A phenylalanine near the tail of the target, a DUF1653 domain-containing protein from Bacillaceae, sits among the strands where an antibody Fv docks through its heavy chain. Every structure and binding effect here is computed rather than measured.

Target: MDNKKVKIYRYYKGGIYLVTGKGKQTGTNEEMVIYEDAKGNTWIEPQSTFMADIEVCGVKVPRFEHLGNFYKSN

Starting heavy and light chains: VH: EVQLVQSGAEVKKPGSSVKVSCKASGYTFTSYAMHWVRQAPGQGLEWIGEIIPLWEYVKYNQKFKDRATLTVDKSTSTAYMELSSLRSEDTAVYYCARSDFRPDGRALDVWGQGTLVTVSS VL: DIQMTQSPSSVSASVGDRVTITCKASQSVSNYLAWYQQKPGKSPKLLIYKVGNLQSGVPSRFSDSGSGTDFTLTISSLQPEDFATYFCQQTKYSPTTFGGGTKVEIK

The two are predicted to dock like this:
Amino acid sequence: MDNKKVKIYRYYKGGIYLVTGKGKQTGTNEEMVIYEDAKGNTWIEPQSTFMADIEVCGVKVPRFEHLGNFYKSN
Amino acid sequence: EVQLVQSGAEVKKPGSSVKVSCKASGYTFTSYAMHWVRQAPGQGLEWIGEIIPLWEYVKYNQKFKDRATLTVDKSTSTAYMELSSLRSEDTAVYYCARSDFRPDGRALDVWGQGTLVTVSS
Amino acid sequence: DIQMTQSPSSVSASVGDRVTITCKASQSVSNYLAWYQQKPGKSPKLLIYKVGNLQSGVPSRFSDSGSGTDFTLTISSLQPEDFATYFCQQTKYSPTTFGGGTKVEIK
Repeated sequence: MDNKKVKIYRYYKGGIYLVTGKGKQTGTNEEMVIYEDAKGNTWIEPQSTFMADIEVCGVKVPRFEHLGNFYKSN
Repeated sequence: EVQLVQSGAEVKKPGSSVKVSCKASGYTFTSYAMHWVRQAPGQGLEWIGEIIPLWEYVKYNQKFKDRATLTVDKSTSTAYMELSSLRSEDTAVYYCARSDFRPDGRALDVWGQGTLVTVSS
Repeated sequence: DIQMTQSPSSVSASVGDRVTITCKASQSVSNYLAWYQQKPGKSPKLLIYKVGNLQSGVPSRFSDSGSGTDFTLTISSLQPEDFATYFCQQTKYSPTTFGGGTKVEIK
């Protein structure tokens, strides 16, 4: 069984998301993150926005908190 | 009421395997992580690993990565921990415990009742 | 792995006493620390998570403090139901690790 490493994140408003890929936007060359929600929908957004901190009630928190590296269950 | 109910005690011989079940109820199984923790008699707690039931991805304590297997059956809201190549030092109470994904550092808020696994010749 | 060292290993106390338990991490875990109570023959019960966050249903006589490497659990006025073993857990790094426990006994 391939032990493909995956990254799982928690969004600051709630929910967990699976990063499935990265790419560059044609034209702008901006780095993009490709990720999947719990319902299987695919989302794409700039890496700078995905990795940013956000202010919640005066406290800076990561917009997406990295929950660690996981592997596929056998 | 949120509950984790584990399978019964087991007596095993060295070199064999054990599979402990943990049935969850009272919450959405795929919205939480499931962890396995063991406690040898008179000793502290040792984390074995965790599984994300939603996608069935796992993370293991390196100590156990070659012997432990975490799985789930989402249709029955049941998690499983299998430990192979058992030794006498694997004698312990094995717990399942859940965590949420809030930024609280993944504390274990609900625990199963524990399953005693005894490994002896 | 992050070693979690608890002290004392045991304490004898009377009902009404103030009890303080310490937990020291081998490197900074920020405020990602949880405390558990375990009675004989029972599973652990979460008391406090991410320093300062009291789990629902836990009495206010339980409190904690600390950041980085040094952490303290305080029971302000010990009650009969508080005689148990207490564990800390760092939740910042994988593998998550626990302290060796502190047994609080009746004097």

Numbering runs sequentially along each chain, without an antibody scheme. Each step mutates the working design, meaning the best so far.

Step 1. Heavy Trp55 rests against target Ile8 and Ile16 through Leu18, and heavy Tyr57 against a patch including Val6 and Phe70. What do Trp55→Gly and Tyr57→Phe do in this CDR-H2 loop?

Prediction: Modelled affinity falls, and no reliable pose emerges. Losing the large indole ring plausibly costs hydrophobic contact, though the two mutations cannot be separated.

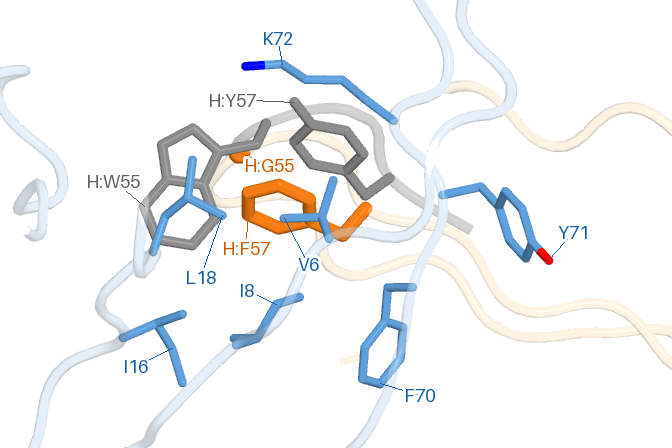
Heavy Trp55→Gly and Tyr57→Phe, with old side chains gray, new ones orange, and target residues including Ile8, Ile16 and Phe70 blue. In every panel, a dashed line is a polar contact in that particular model; the text counts only contacts that most of the models share.

Step 2. Heavy Glu56 and Val58 form backbone hydrogen bonds with target Ser73 and Tyr71, respectively. How do Glu56→Asn and Val58→Gln fare?

Prediction: The pair is predicted to destabilize the complex, leaving its geometry uncertain. The new side chains may indirectly disturb the backbone pairing.

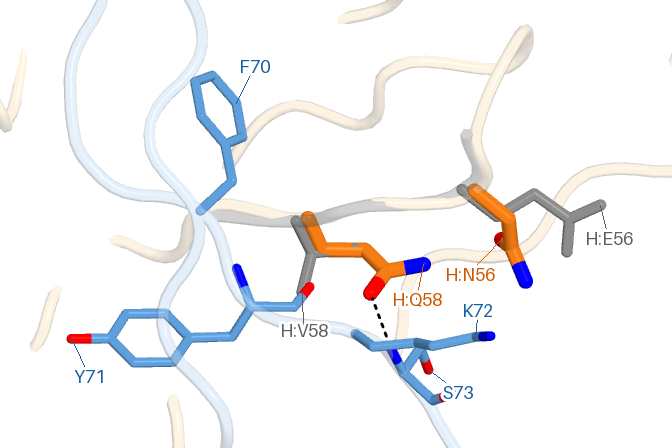
Heavy Glu56→Asn and Val58→Gln beside target Phe70 through Ser73.

Step 3. Heavy Val58 also leans on target Tyr71 and Ser73, while heavy Phe101 in CDR-H3 touches Arg10, Ile16 and Leu67. What follows from Val58→Ala and Phe101→Asn?

Prediction: Computed affinity holds about level, and the working design stays. Ala58 retains the backbone bond, while Asn101 touches target Ile16 and pairs backbones with Gly15, perhaps offsetting the lost packing.

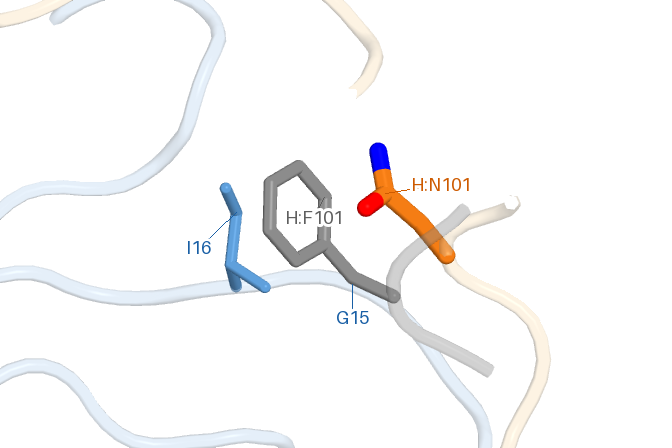
Heavy Phe101→Asn near target Gly15 and Ile16, with the old binder laid onto the new pose.

Step 4. Heavy Trp55 and Phe101 both contact target Ile16. What happens with Trp55→Asn and Phe101→Leu?

Prediction: Expected affinity falls sharply, with no dependable pose. Removing both rings probably uncovers hydrophobic surface that polar asparagine is poorly suited to bury.

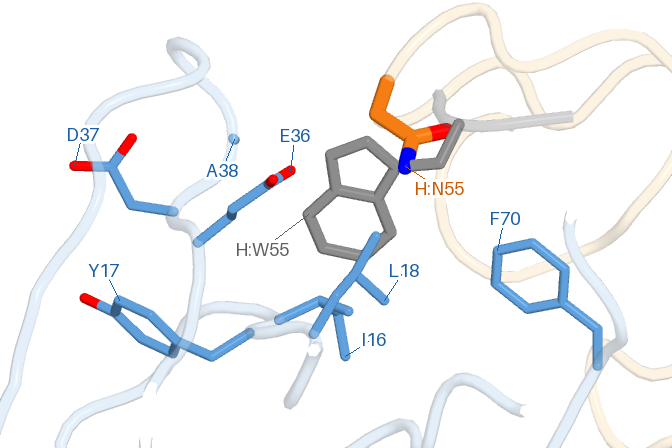
Heavy Trp55→Asn beside target Ile16, Leu18 and Glu36.

Step 5. Heavy Leu54 touches target Ile16 and Ala38, while heavy Tyr57 spans Val6, Ile8, Leu18 and Phe70 through Lys72. What about Leu54→Tyr with Tyr57→Leu?

Prediction: Modelled affinity rises, and both mutations join the working design. Tyr54 lies against target Ala38 and Lys39 and hydrogen-bonds to the Gly40 backbone. Leu57 keeps target Val6, Ile8, Phe70 and Lys72. The unchanged heavy Trp55 gains a hydrogen bond to target Glu36 and contact with Asp37 and Ala38, suggesting the whole loop seats better.

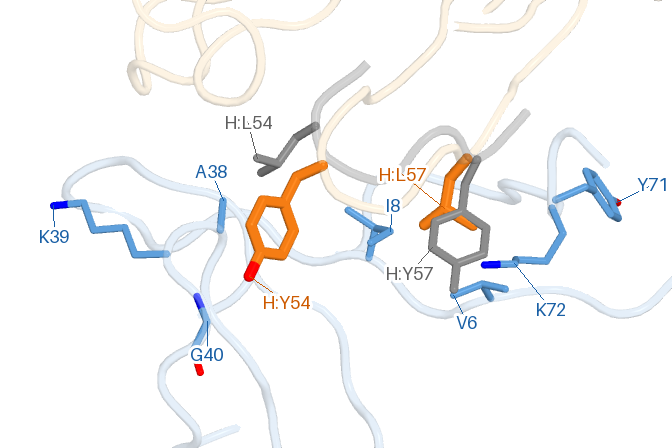
Heavy Leu54→Tyr and Tyr57→Leu with target Val6, Ile8 and Ala38 through Gly40.

Step 6. Heavy Ile51 only grazes target Ser73, while heavy Trp55 now reaches from Ile8 to Glu36. How does the complex respond to Ile51→Leu and Trp55→Lys?

Prediction: These mutations are predicted to destabilize it severely, and the pose is unresolved. Lysine is the likelier cause, since it puts a flexible, charged chain where a flat ring covers hydrophobic residues.

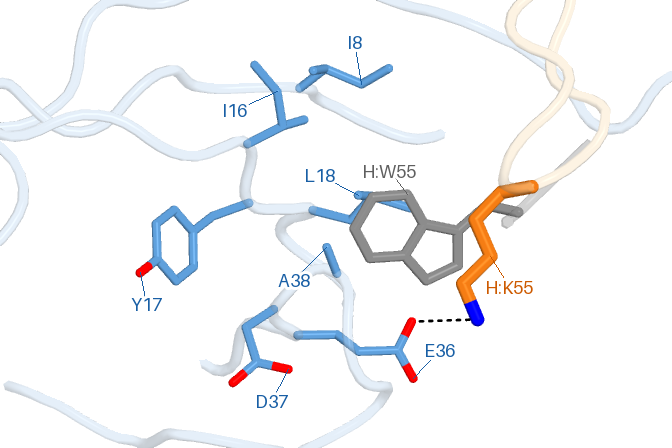
Heavy Trp55→Lys among target Ile8, Ile16, Leu18 and Glu36.

Step 7. Heavy Tyr54 contacts target Ala38, Lys39 and Gly40. What does Tyr54→Trp change?

Prediction: Computed affinity barely moves, so tyrosine stays. Tryptophan keeps the packing without the bond to target Gly40, suggesting that aromatic bulk can suffice here.

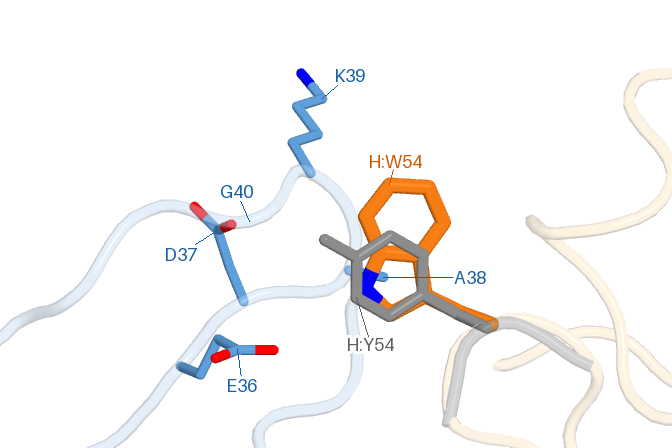
Heavy Tyr54→Trp beside target Glu36 through Gly40.

Step 8. Heavy Tyr54 and Trp55 meet at target Ala38. Where do Tyr54→Ser and Trp55→Leu lead?

Prediction: Expected affinity falls steeply. No trustworthy pose remains, but the smaller side chains probably cannot cover the same surface, even though leucine is hydrophobic.

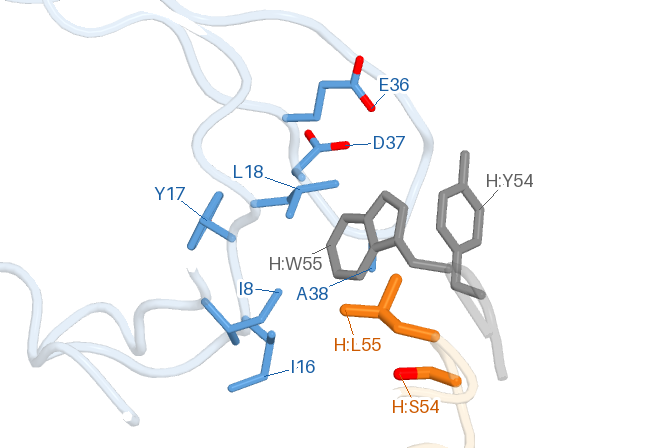
Heavy Tyr54→Ser and Trp55→Leu near target Ile16, Leu18 and Ala38.

Step 9. Heavy Ile52 nestles against target Ile8, Ile16 and Phe70, sharing the isoleucines with heavy Trp55. What comes of Ile52→Glu and Trp55→Lys?

Prediction: The pair is predicted to destabilize the complex greatly, and its placement is uncertain. Burying charges on this oily patch would likely be costly because they must shed water.

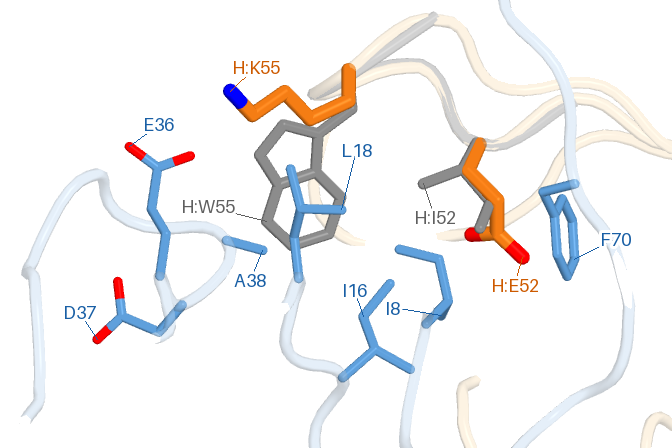
Heavy Ile52→Glu and Trp55→Lys laid onto the earlier design's pose, near target Ile8, Ile16 and Phe70.

Step 10. Heavy Ala33 in CDR-H1 has no consistent contact with the target. What does Ala33→Phe do?

Prediction: Modelled affinity rises substantially, and the mutation is carried forward. The ring reaches target Ile16, apparently filling space that alanine's methyl group leaves empty.

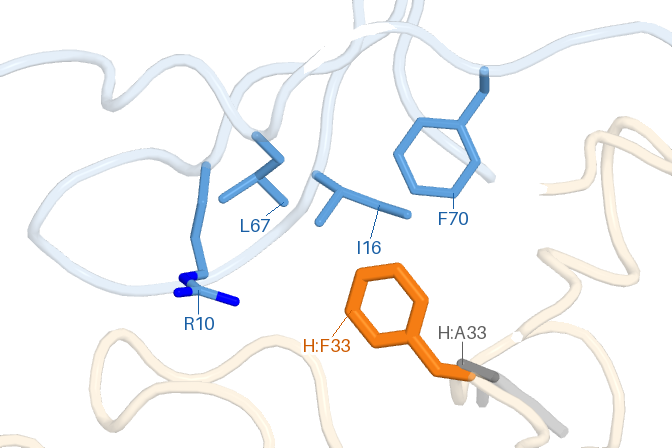
Heavy Ala33→Phe with target Arg10, Ile16, Leu67 and Phe70.

Step 11. Heavy Gly105 just brushes target Arg10. How does Gly105→Gln fare?

Prediction: Computed affinity falls. Glutamine's contact is equally marginal, so the contacts offer no explanation; the loop may need glycine's flexibility.

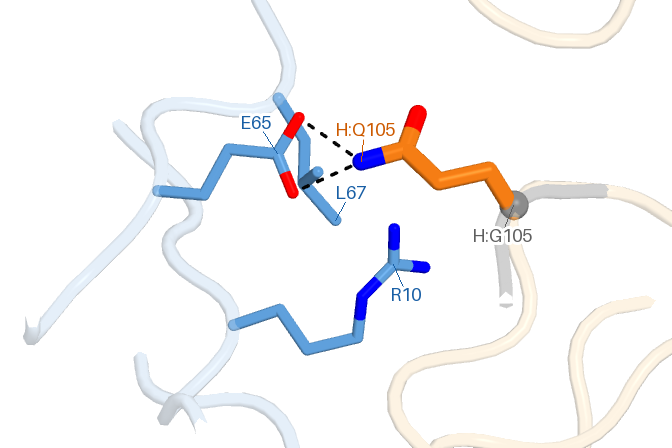
Heavy Gly105→Gln near target Arg10, Glu65 and Leu67.

Step 12. Heavy Phe101 now pairs backbones with target Gly15 and touches Ile16, while heavy Asp104 has no regular target partner. What about Phe101→Trp with Asp104→Gln?

Prediction: Together they are predicted to destabilize the complex. Trp101 extends to target Gly14, but the backbone bond disappears, and Gln104 remains unengaged. The bulkier ring or the lost charge may shift the loop.

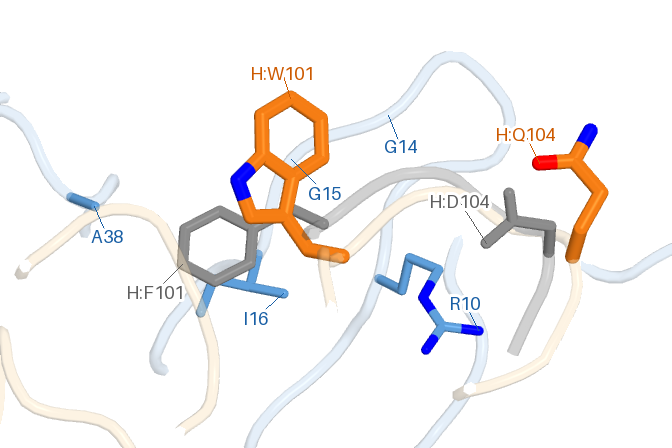
Heavy Phe101→Trp and Asp104→Gln near target Gly14, Gly15 and Ile16.

Step 13. Heavy Arg102 hydrogen-bonds through its backbone to target Arg10, and heavy Arg106 skims Leu67 and Phe70. What happens with Arg102→Gly and Arg106→Asp?

Prediction: Expected affinity rises, and both enter the working design. Gly102 keeps the backbone bond, Asp106 forms a salt bridge with target Arg10, and heavy Pro103 gains contact with target Gly14. A less positive loop plausibly suits the target's arginine, though neither mutation is tested alone.

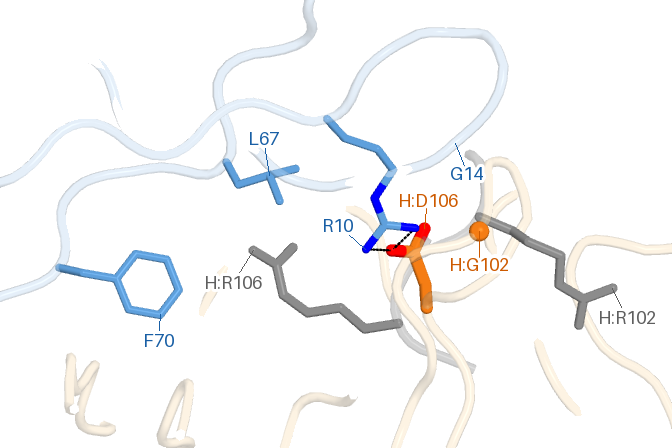
Heavy Arg102→Gly and Arg106→Asp with target Arg10, Gly14, Leu67 and Phe70.

Step 14. Heavy Val58 pairs backbones with target Tyr71 and touches Ser73. What does Val58→Ala do by itself?

Prediction: Modelled affinity is essentially unchanged, and valine stays. The backbone bond survives, while heavy Glu56 gains one to target Ser73 and heavy Lys59 meets target Gly68. Valine's extra bulk seems dispensable.

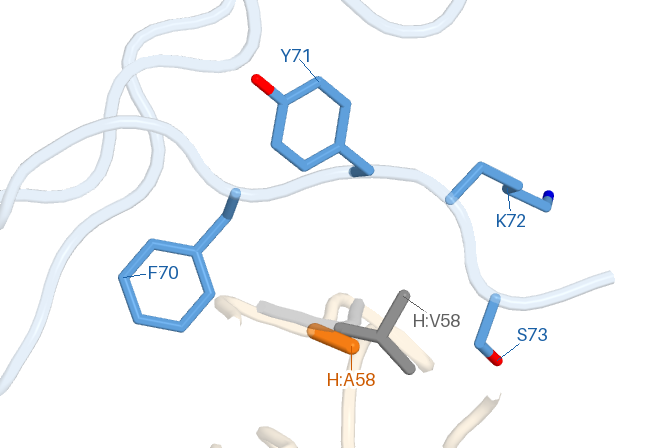
Heavy Val58→Ala beside target Phe70 through Ser73.

Step 15. Heavy Ile52 contacts target Ile8 and Phe70, and heavy Trp55 still spans Ile16, Leu18 and Glu36. What follows from Ile52→Tyr and Trp55→His?

Prediction: Computed affinity falls sharply. Tyr52 meets target Ile8, Ile16 and Leu18, while His55 keeps only Leu18 and adds a backbone bond to Lys72. Heavy Tyr54 loses its bond to target Gly40. The loop appears to settle into a poorer fit.

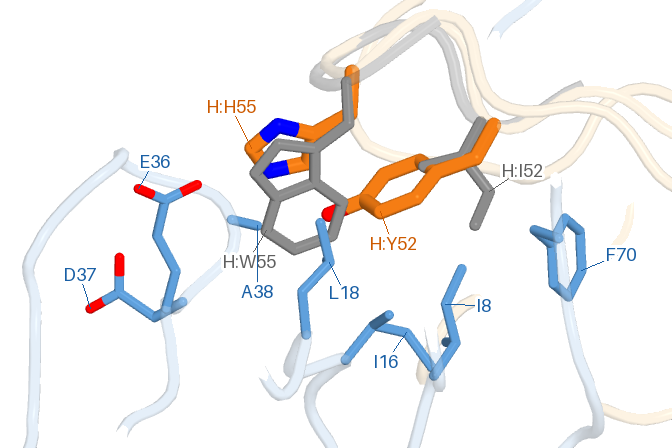
Heavy Ile52→Tyr and Trp55→His among target Ile8, Ile16, Leu18 and Phe70.

Step 16. Heavy Phe33 rests on target Ile16. How does Phe33→Leu compare?

Prediction: The mutation is predicted to destabilize the complex. Leucine hardly reaches target Ile16, suggesting that a hydrophobic side chain here also needs enough length.

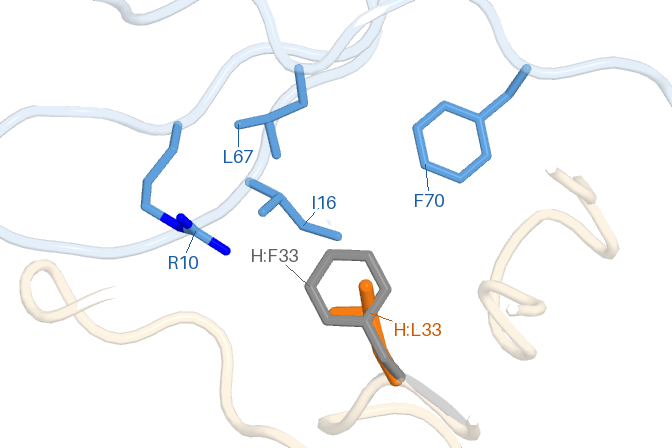
Heavy Phe33→Leu with target Arg10, Ile16, Leu67 and Phe70.

The best design overall comes from step 13, with predicted affinity far above the start and a confidently modelled interface. It carries heavy Ala33→Phe, Leu54→Tyr, Tyr57→Leu, Arg102→Gly and Arg106→Asp, with the light chain unchanged.

Final design: VH: EVQLVQSGAEVKKPGSSVKVSCKASGYTFTSYFMHWVRQAPGQGLEWIGEIIPYWELVKYNQKFKDRATLTVDKSTSTAYMELSSLRSEDTAVYYCARSDFGPDGDALDVWGQGTLVTVSS VL: DIQMTQSPSSVSASVGDRVTITCKASQSVSNYLAWYQQKPGKSPKLLIYKVGNLQSGVPSRFSDSGSGTDFTLTISSLQPEDFATYFCQQTKYSPTTFGGGTKVEIK

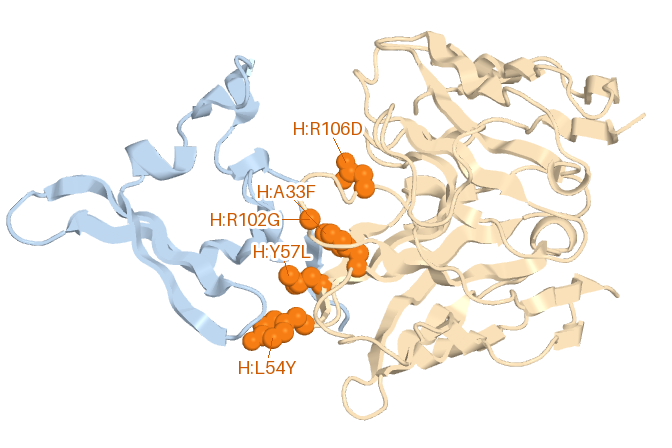
The final complex, with the target pale blue, the binder pale orange and side chains that differ from the start as orange spheres.

The predictions favor a binder that covers the target's hydrophobic strands around Ile8, Ile16, Leu18 and Phe70. On the heavy chain, that means tryptophan at 55, phenylalanine at 33, and aliphatic side chains at 52 and 57. Either tyrosine or tryptophan at heavy 54 covers the neighboring target Ala38 and Lys39.

Around this core, they favor backbone pairing from heavy 56, 58 and 101 to target Ser73, Tyr71 and Gly15, with valine or alanine serving at 58. Near target Arg10, they prefer a less positive CDR-H3 combining heavy Gly102 and Asp106.

Above all, they argue against replacing heavy Trp55: every variant lacking it loses predicted affinity, although each also carries a second mutation. They also disfavor charges on the hydrophobic patch, a shorter side chain at heavy 33, and glutamine in place of heavy Gly105.